# Mutational analysis of a minibinder against HycA

The target is the formate hydrogenlyase regulator HycA of Enterobacteriaceae, possibly a single domain of it: MTISELSVKAEFIADRHRRLQSQWHTYCNTLVQAITLSKYKLHHAISCEPEEGLSFYLFDHFIIRVVQAPDFNCHTIHYRLETRDGKESALIASAELDHKGMLDGQIANQDRPAVLEHYLSKIGKIYDCLYEAIEKDRPLEIADFAPDCAGLVLA

The starting design is a 63-residue minibinder: NEIDPEGRPIIRRPVGHAEYEFIIDEKAKTVTIEILNLDTGIESRVRIYAEDYEDYVADLLRQ

Predicted starting complex, target first:
């Protein structure tokens, strides 16, 4: 019976979508909790709303946005850096989060210390670039943060 | 359980090096946590669904 077969497929699709979205919410909550509980002074001002991803404001000028890619059943999380005035942005890094809650295949997305370390590894370049520019008394451009590996990197 | 379910801040107090204010919205089933980091002066606003906020709040107040 094709109706029974279609129903099984529909339930599978709905379940995978629900699980992936649930893992995205868990990741966002875990990361925010890890940052707010951390004794590290990252100077993140946090803005977190349900369903909208995370925005971390830095030094009154920059925003780190952590967003789920918009495609259906897409496992990709994007870490973007924007200027607060909205004129510039760049993709800094990406990660994968599957329906089972595995971040880049190795980290459980409920593990606050591991999620924090993973996050810092994705955005740490921002601090490196800011530190160097300020130490040399140079203004900074968003293009200085963009990785050359936005999905086109060859081994 | 220190959070007033009526959607109003239950407490605002320093815990470690931060001050917290908790705002519960029973209709939206969310908790808004306003945080002032006393070491840096940075203010944050975190709004989450209420399902597991008790564990998080307990951790915040314990530090």
């Amino acid at each position: 019976m094709t109706i029974s077969e279609l129903s099984v497929k529909a339930e599978f699709i709905a379940d995978r979508h629900r699980r992936l979205q649930s893992q995205w919410h868990t990741y966002c909550n875990t990361l925010v909790q890890a940052i707010t509980l951390s004794k590290y002074k990252l100077h993140h001002a946090i803005s977190c709303e349900p369903e909208e991803g995370l925005s971390f404001y830095l030094f009154d000028h920059f925003i780190i946005r952590v967003v789920q890619a918009p495609d259906f059943n897409c496992h990709t999380i994007h870490y973007r850096l924007e200027t607060r005035d909205g004129k510039e942005s760049a993709l800094i890094a990406s990660a994968e989060l599957d329906h089972k809650g595995m971040l880049d295949g190795q980290i459980a997305n409920q593990d606050r210390p591991a999620v924090l370390e993973h996050y810092l590894s994705k955005i740490g370049k921002i601090y490196d670039c800011l530190y160097e520019a300020i130490e040399k008394d140079r203004p900074l451009e968003i293009a200085d943060f963009a990785p050359d590996c936005a999905g086109l990197v060859l081994a | 359980n220190e959070i007033d379910p009526e959607g109003r801040p239950i407490i605002r107090r320093p815990v470690g090096h931060a001050e917290y204010e908790f705002i519960i919205d029973e209709k939206a089933k969310t908790v808004t946590i306003e945080i002032l980091n006393l070491d840096t002066g940075i203010e944050s606003r975190v709004r989450i669904y209420a399902e597991d906020y008790e564990d998080y709040v307990a951790d915040l107040l314990r530090q």

The site on the target comprises a helical face from His25 to Leu37, a loop bearing Lys41 and His43, a strand from Ala45 to Glu49 followed by Pro50 and Glu51, and Arg112 in another helix. The starting binder pairs its fifth strand with the target strand and lays its helix against the helical face. All structures and outcomes below are computed predictions, untested by experiment. Each candidate is built on, and compared with, the best design so far, termed the template.

## I42F and Y56L

Binder Ile42 packs on target His43 and Ala45, while Tyr56, in the binder helix, lies against target Gln33 and Leu37 and hydrogen-bonds to Thr36. The candidate carrying I42F and Y56L is predicted to underperform the template. It cannot be placed reliably on the target. A bulkier residue at 42 or the missing ring at 56 could be responsible.

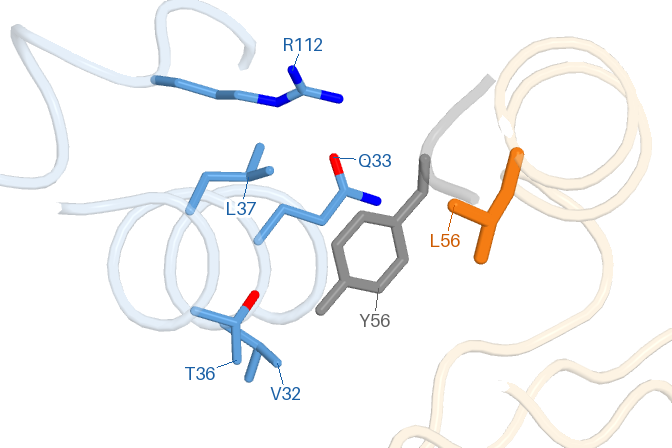
Y56L, laid onto the template pose, near target Gln33, Thr36 and Leu37, with the old side chain gray, the new one orange and target residues blue. Here and below, any dashes link polar atoms that lie close in one sampled model; a bond that most other predictions lack is treated as absent in the text.

## V46T, R47S and Y56F

In the binder's pairing strand, Val46 contacts target Val32, Ile46 and Cys48, and Arg47 forms a salt bridge with target Glu49. Should both be replaced, along with Tyr56, the target is expected to be held more weakly. No dependable pose emerges. The mutations remove a nonpolar methyl, a charge and a hydroxyl together, so their effects cannot be separated.

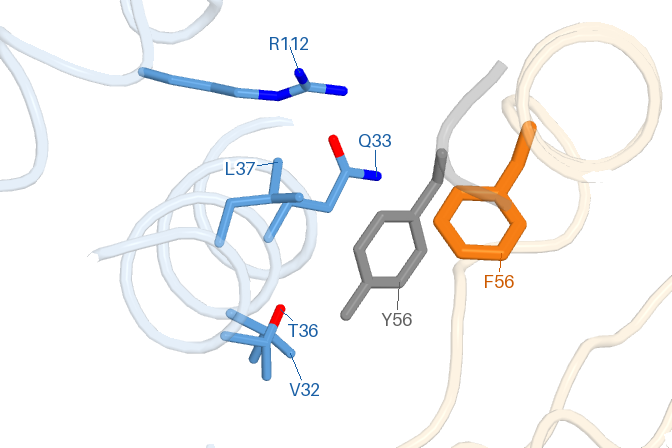
Y56F, laid onto the template pose, near target Gln33, Thr36 and Leu37.

## D59N and Q63N

Binder Asp59 and the terminal Gln63 both touch target Leu37, and Asp59 pairs with target Arg112. With asparagine at both positions, the modelled interface is better than the template's, and this candidate replaces it.

The pose shifts. Asn59 hydrogen-bonds to target Gln33 and makes a backbone hydrogen bond with Arg112, which Asn63 only grazes. Binder Val46 loses its packing, but Val15 and Tyr20 reach target Leu37, and Tyr20 bonds to Thr36. This wider coverage of the target helix may outweigh the lost salt bridge.

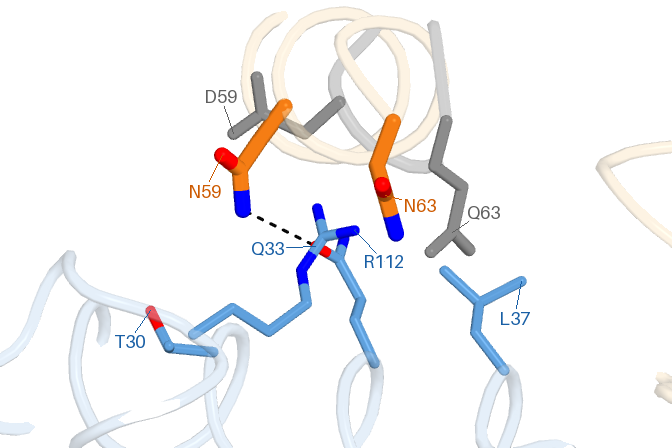
D59N and Q63N, with the old binder laid onto the new pose, near target Gln33, Leu37 and Arg112.

## Y56F

Binder Tyr56 now rests on target Asn29 and Gln33, with a backbone hydrogen bond to the latter. In the Y56F variant, predicted recognition of the target is far poorer. The binding mode becomes uncertain, which the contacts do not explain, since none evidently requires the hydroxyl.

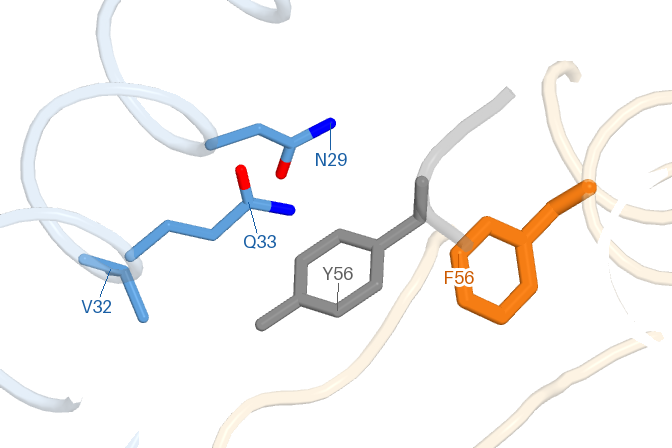
Y56F, laid onto the template pose, near target Asn29, Val32 and Gln33.

## D39E, R47M and L60A

Binder Asp39 touches target Lys39, Arg47 still pairs with target Glu49, and Leu60 covers target Gln33 and Leu37. Once these mutations are made, the computed interaction is severely undermined. No reliable complex forms in the model. Losing both a salt bridge and a large nonpolar side chain is a plausible cause.

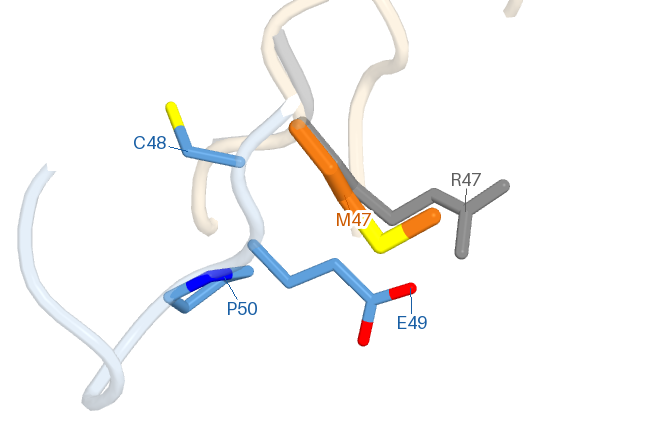
R47M beside target Cys48, Glu49 and Pro50.

## P14T and D52E

Neither binder Pro14, in the second strand, nor Asp52, in the helix, touches the target consistently. The binder carrying P14T and D52E is predicted to outperform the template, and both mutations are kept.

Glu52 hydrogen-bonds to target Asn29, probably because it reaches one methylene farther. Binder Val46 regains target Cys48, although Tyr20 leaves Leu37 and binder Asn37 loses two hydrogen bonds to the target backbone. Thr14 makes no steady contact, but could contribute indirectly.

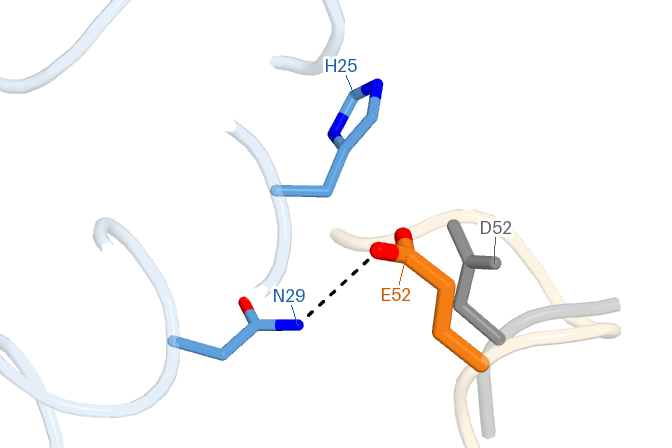
D52E beside target His25 and Asn29.

## S44E

Binder Ser44, in the pairing strand, packs on target Ile46 and hydrogen-bonds to its backbone. With S44E, the target is expected to be held far more weakly. Glu44 gains a salt bridge to target Lys41 but gives up the backbone bond, and binder Val15, Tyr20 and Thr40 lose contacts. A short hydroxyl side chain appears to fit this strand edge better than a long acid.

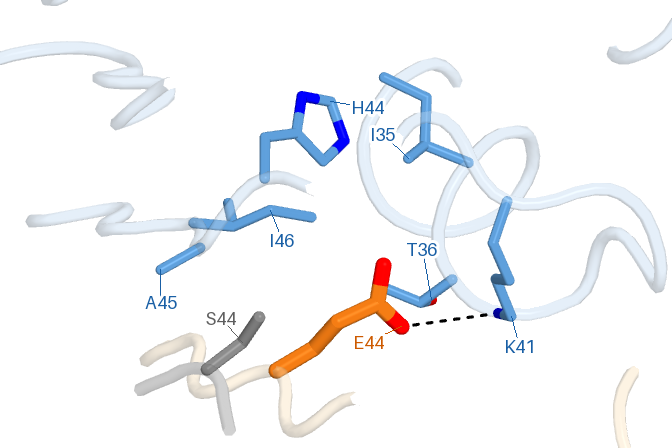
S44E near target Lys41, His44, Ala45 and Ile46.

## K29R, N37D and Y56F

Binder Lys29 and Asn37, in the fourth strand, have no steady target contacts, while Tyr56 lies on target Asn29 and Gln33. The predicted interface of the triple mutant is better, making it the new template.

Asp37 and the binder's existing Asp39 both form salt bridges with target Lys41, and Glu52 adds a hydrogen bond to target His25. Phe56 retains the tyrosine's contacts, and Arg29 makes none consistently. The acids around Lys41 are a likely source of the gain, though no mutation is isolated. Given its earlier cost, the effect of Y56F apparently depends on context.

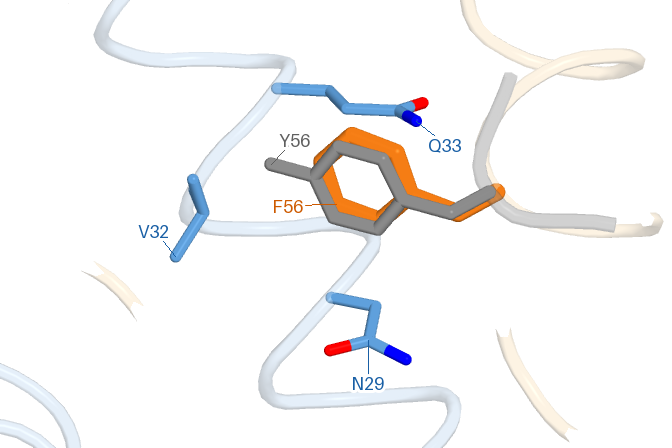
Y56F beside target Asn29, Val32 and Gln33.

## Y20N

Binder Tyr20, in the third strand, packs against target Thr36 and hydrogen-bonds to it. In the Y20N variant, modelled recognition is much poorer. Asn20 merely brushes target Asn29, the pose shifts, and contacts from the binder's two acids to target Lys41 are lost. The large ring may therefore help to position the whole binder.

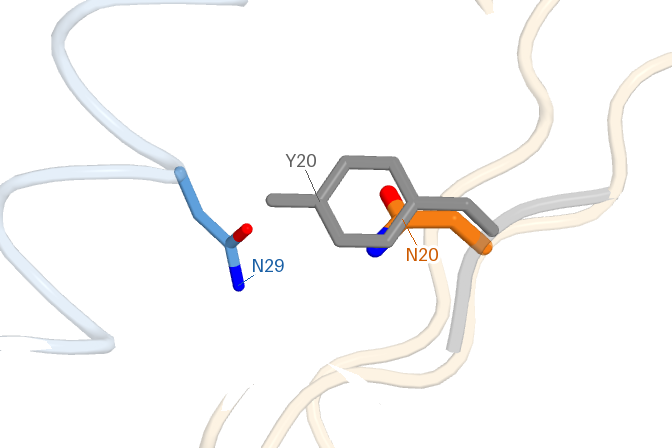
Y20N, with the old binder laid onto the new pose, near target Asn29.

## N59D

Binder Asn59 makes a backbone hydrogen bond with target Arg112. Once the original aspartate is restored, the predicted interaction is greatly weakened, and no pose is well defined. Although aspartate paired with Arg112 in the starting design, the shifted arrangement seems to prefer a neutral amide.

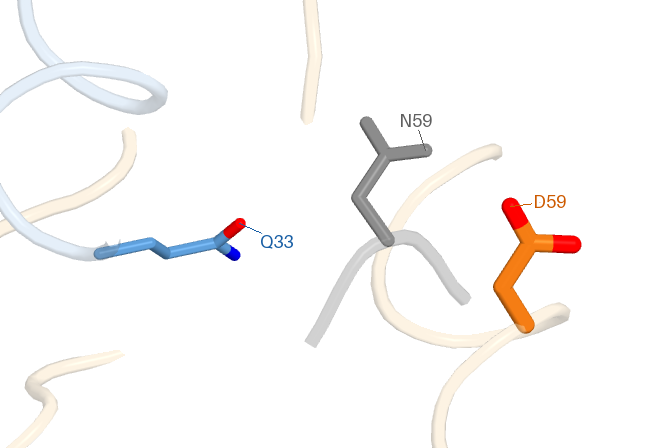
N59D, laid onto the template pose, near target Gln33.

## E52L and L60R

Binder Glu52 hydrogen-bonds to target His25 and Asn29, and Leu60 packs on target Gln33 and Leu37. This candidate is predicted to fall far short of the template. Leu52 still touches His25 but cannot form the side-chain hydrogen bonds, and Arg60 keeps only Leu37. Each mutation probably mismatches its surroundings, one putting a hydrocarbon among polar groups and the other a charge against leucine.

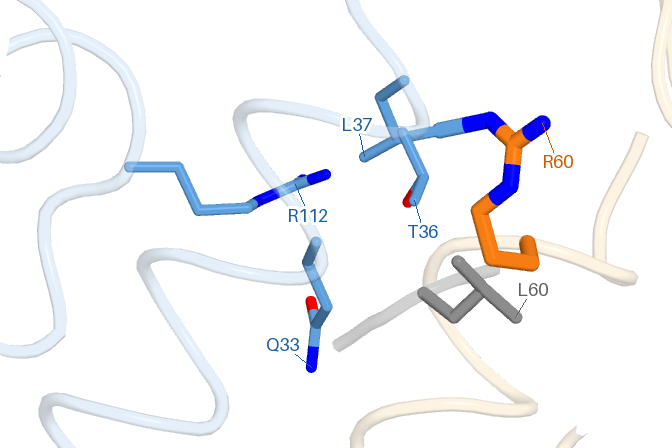
L60R near target Gln33, Leu37 and Arg112.

## D39I, Y49R and F56Y

Binder Asp39 pairs with target Lys41, Tyr49 contacts target His25, Pro50 and Glu51, and Phe56 sits on target Asn29 and Gln33. Should all three change, the expected hold on the target is far weaker.

Ile39 hardly reaches Lys41, while Arg49 bonds to His25 and forms a salt bridge with Glu51. Tyr56 hydrogen-bonds to target Thr36, on which binder Tyr20 no longer packs. The lost charge pair at Lys41 or competition between the tyrosines could account for the decline.

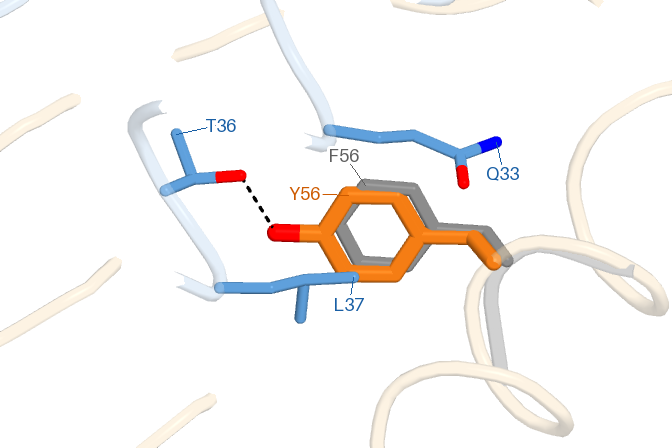
F56Y, with the old binder laid onto the new pose, near target Gln33, Thr36 and Leu37.

## Y49N

Binder Tyr49 ends the pairing strand, packing on target His25 and Pro50 and hydrogen-bonding to Glu51. The computed interface with Y49N is about equal to that of the template, which stays in place. Asn49 has only marginal contact with His25 and Pro50, suggesting that the tyrosine contributes little despite its several partners.

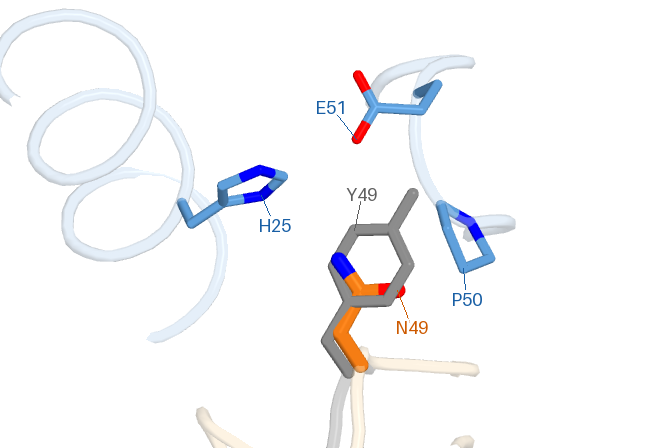
Y49N beside target His25, Pro50 and Glu51.

## Y20W

Binder Tyr20 engages only target Thr36, by packing and a hydrogen bond. In the Y20W variant, predicted recognition is better, and the mutation is carried forward. Trp20 spans target Gln33, Thr36 and Leu37. Its broader ring presumably more than compensates for the lost hydroxyl bond and for contacts surrendered by binder Val15, Ile35 and Glu52.

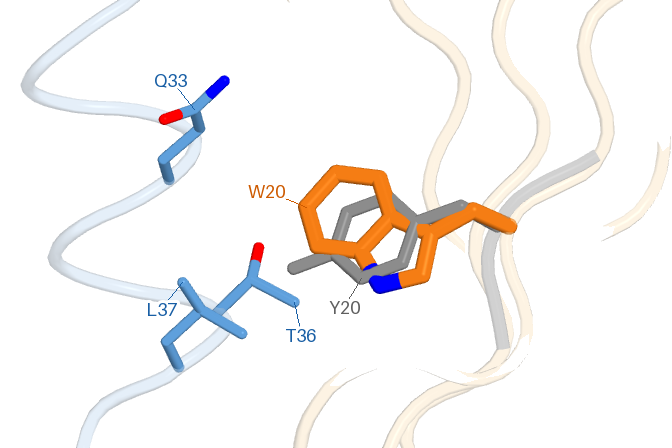
Y20W beside target Gln33, Thr36 and Leu37.

## R45A and I48V

Binder Arg45 makes backbone hydrogen bonds with the backbone of target Ile46 and Cys48, while binder Ile48 lightly touches target Asn29 and Pro50. Once both are shortened, the modelled interaction is badly undermined. The binder finds no reliable placement. Alanine could make the same backbone bonds, so the cause may be a less stable strand.

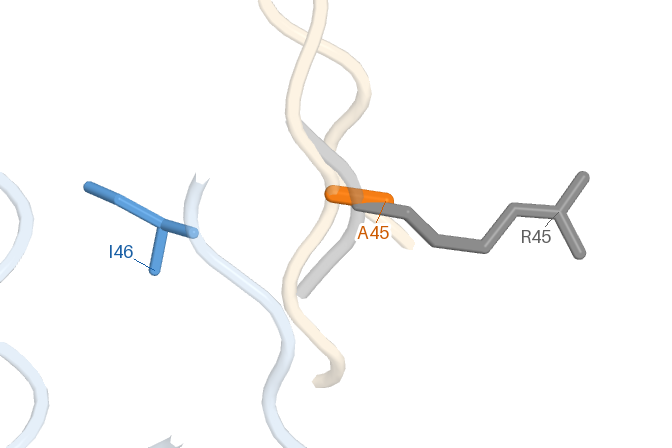
R45A, laid onto the template pose, near target Ile46.

## E43D and L60Q

Binder Glu43 grazes target Ala45, and Leu60 rests on target Gln33 and Leu37. The double mutant is predicted to bind less well than the template. Asp43 remains peripheral, Gln60 only skims its target neighbours, and binder Trp20 loses Gln33. The loss of nonpolar packing at 60 is the likelier cause.

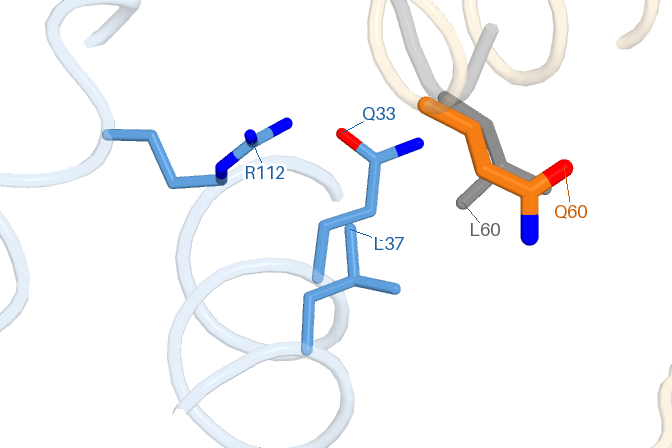
L60Q near target Gln33, Leu37 and Arg112.

## G16Y and I35Q

Binder Gly16, in a loop, makes slight contact with target Leu37, as strand residue Ile35 does with target Val32 and Thr36. With G16Y and I35Q, the target is expected to be held much more weakly. The pose is uncertain, and such light contacts explain little. The loop may need glycine's flexibility, or the fold may need isoleucine.

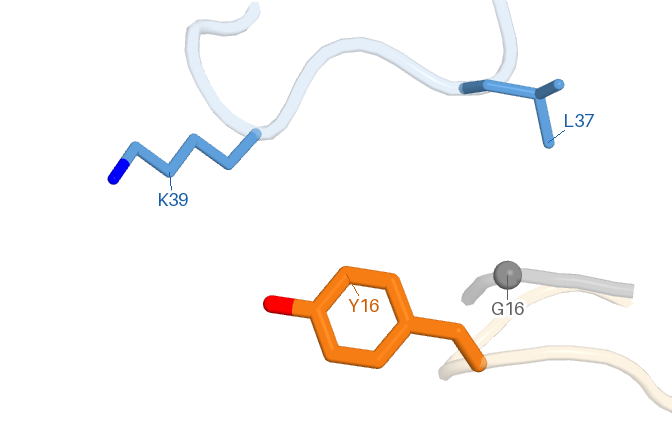
G16Y, laid onto the template pose, near target Leu37 and Lys39.

## W20H and D37N

Binder Trp20 covers target Gln33, Thr36 and Leu37, and Asp37 pairs with target Lys41. The predicted interface of this candidate is far worse than the template's. No convincing pose is found, plausibly because the ring shrinks and the charge disappears at once.

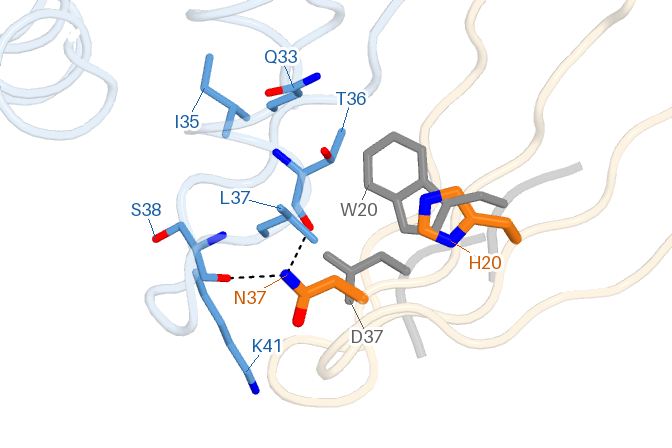
W20H and D37N near target Gln33, Thr36, Leu37 and Lys41.

## W20H, I42Q and I48V

Here the mutation of binder Trp20 is combined with those of Ile42, which packs on target His43 and Ala45, and the lightly engaged Ile48. Computed recognition is far poorer. His20 scarcely touches target Thr36 and Leu37, Gln42 trades target His43 for His44, and Val48 stays marginal. Binder Glu52 also exchanges target Asn29 for His25. The result is consistent with a need for a large ring at 20, without isolating it.

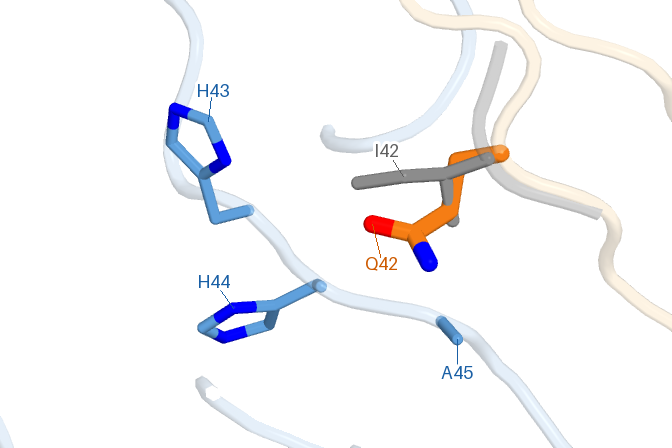
I42Q beside target His43, His44 and Ala45.

## The resulting design and the preferences of the site

The best design overall is the Y20W candidate: NEIDPEGRPIIRRTVGHAEWEFIIDEKARTVTIEILDLDTGIESRVRIYAEEYEDFVANLLRN

It carries P14T, Y20W, K29R, N37D, D52E, Y56F, D59N and Q63N. It is predicted to bind far better than the starting design, and its interface is modelled with confidence.

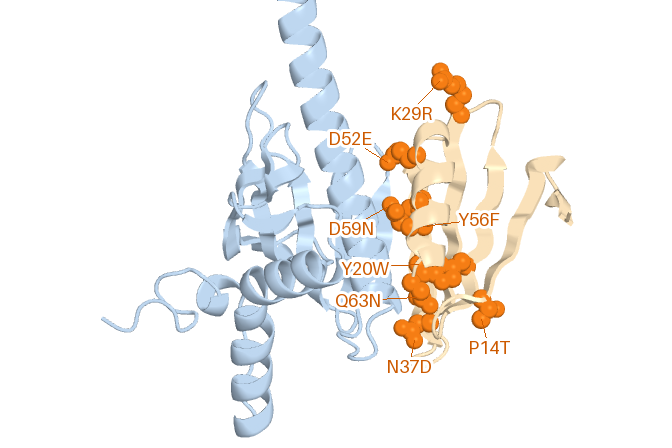
The final complex, with the target pale blue, the binder pale orange and side chains that differ from the start as orange spheres.

The predictions favor a binder that pairs its backbone with target Ile46 and Cys48 through residues 45 and 47. Along that strand, a small hydroxyl at binder position 44 is preferred to a long acid. Nonpolar Ile42 and Val46, and Arg47 opposite target Glu49, also appear worth keeping, although they were changed only in combination. Position 49 tolerates a smaller side chain.

Against the target helix, the predictions favor a large aromatic at binder position 20, with tryptophan the best tested, along with leucine at 60 and neutral asparagine at 59. Position 56 suits an aromatic ring, with phenylalanine or tyrosine depending on context. At the margins, the favored design offers Glu52 to target Asn29, and Asp37 and Asp39 to target Lys41.

The changes to avoid are a smaller residue at 20, an acid at 44 or 59 and, less certainly, a short or polar residue at 60 or the removal of the acids facing Lys41. A new salt bridge is not predicted to help when it comes at the expense of strand-edge bonding or packing on the target helix.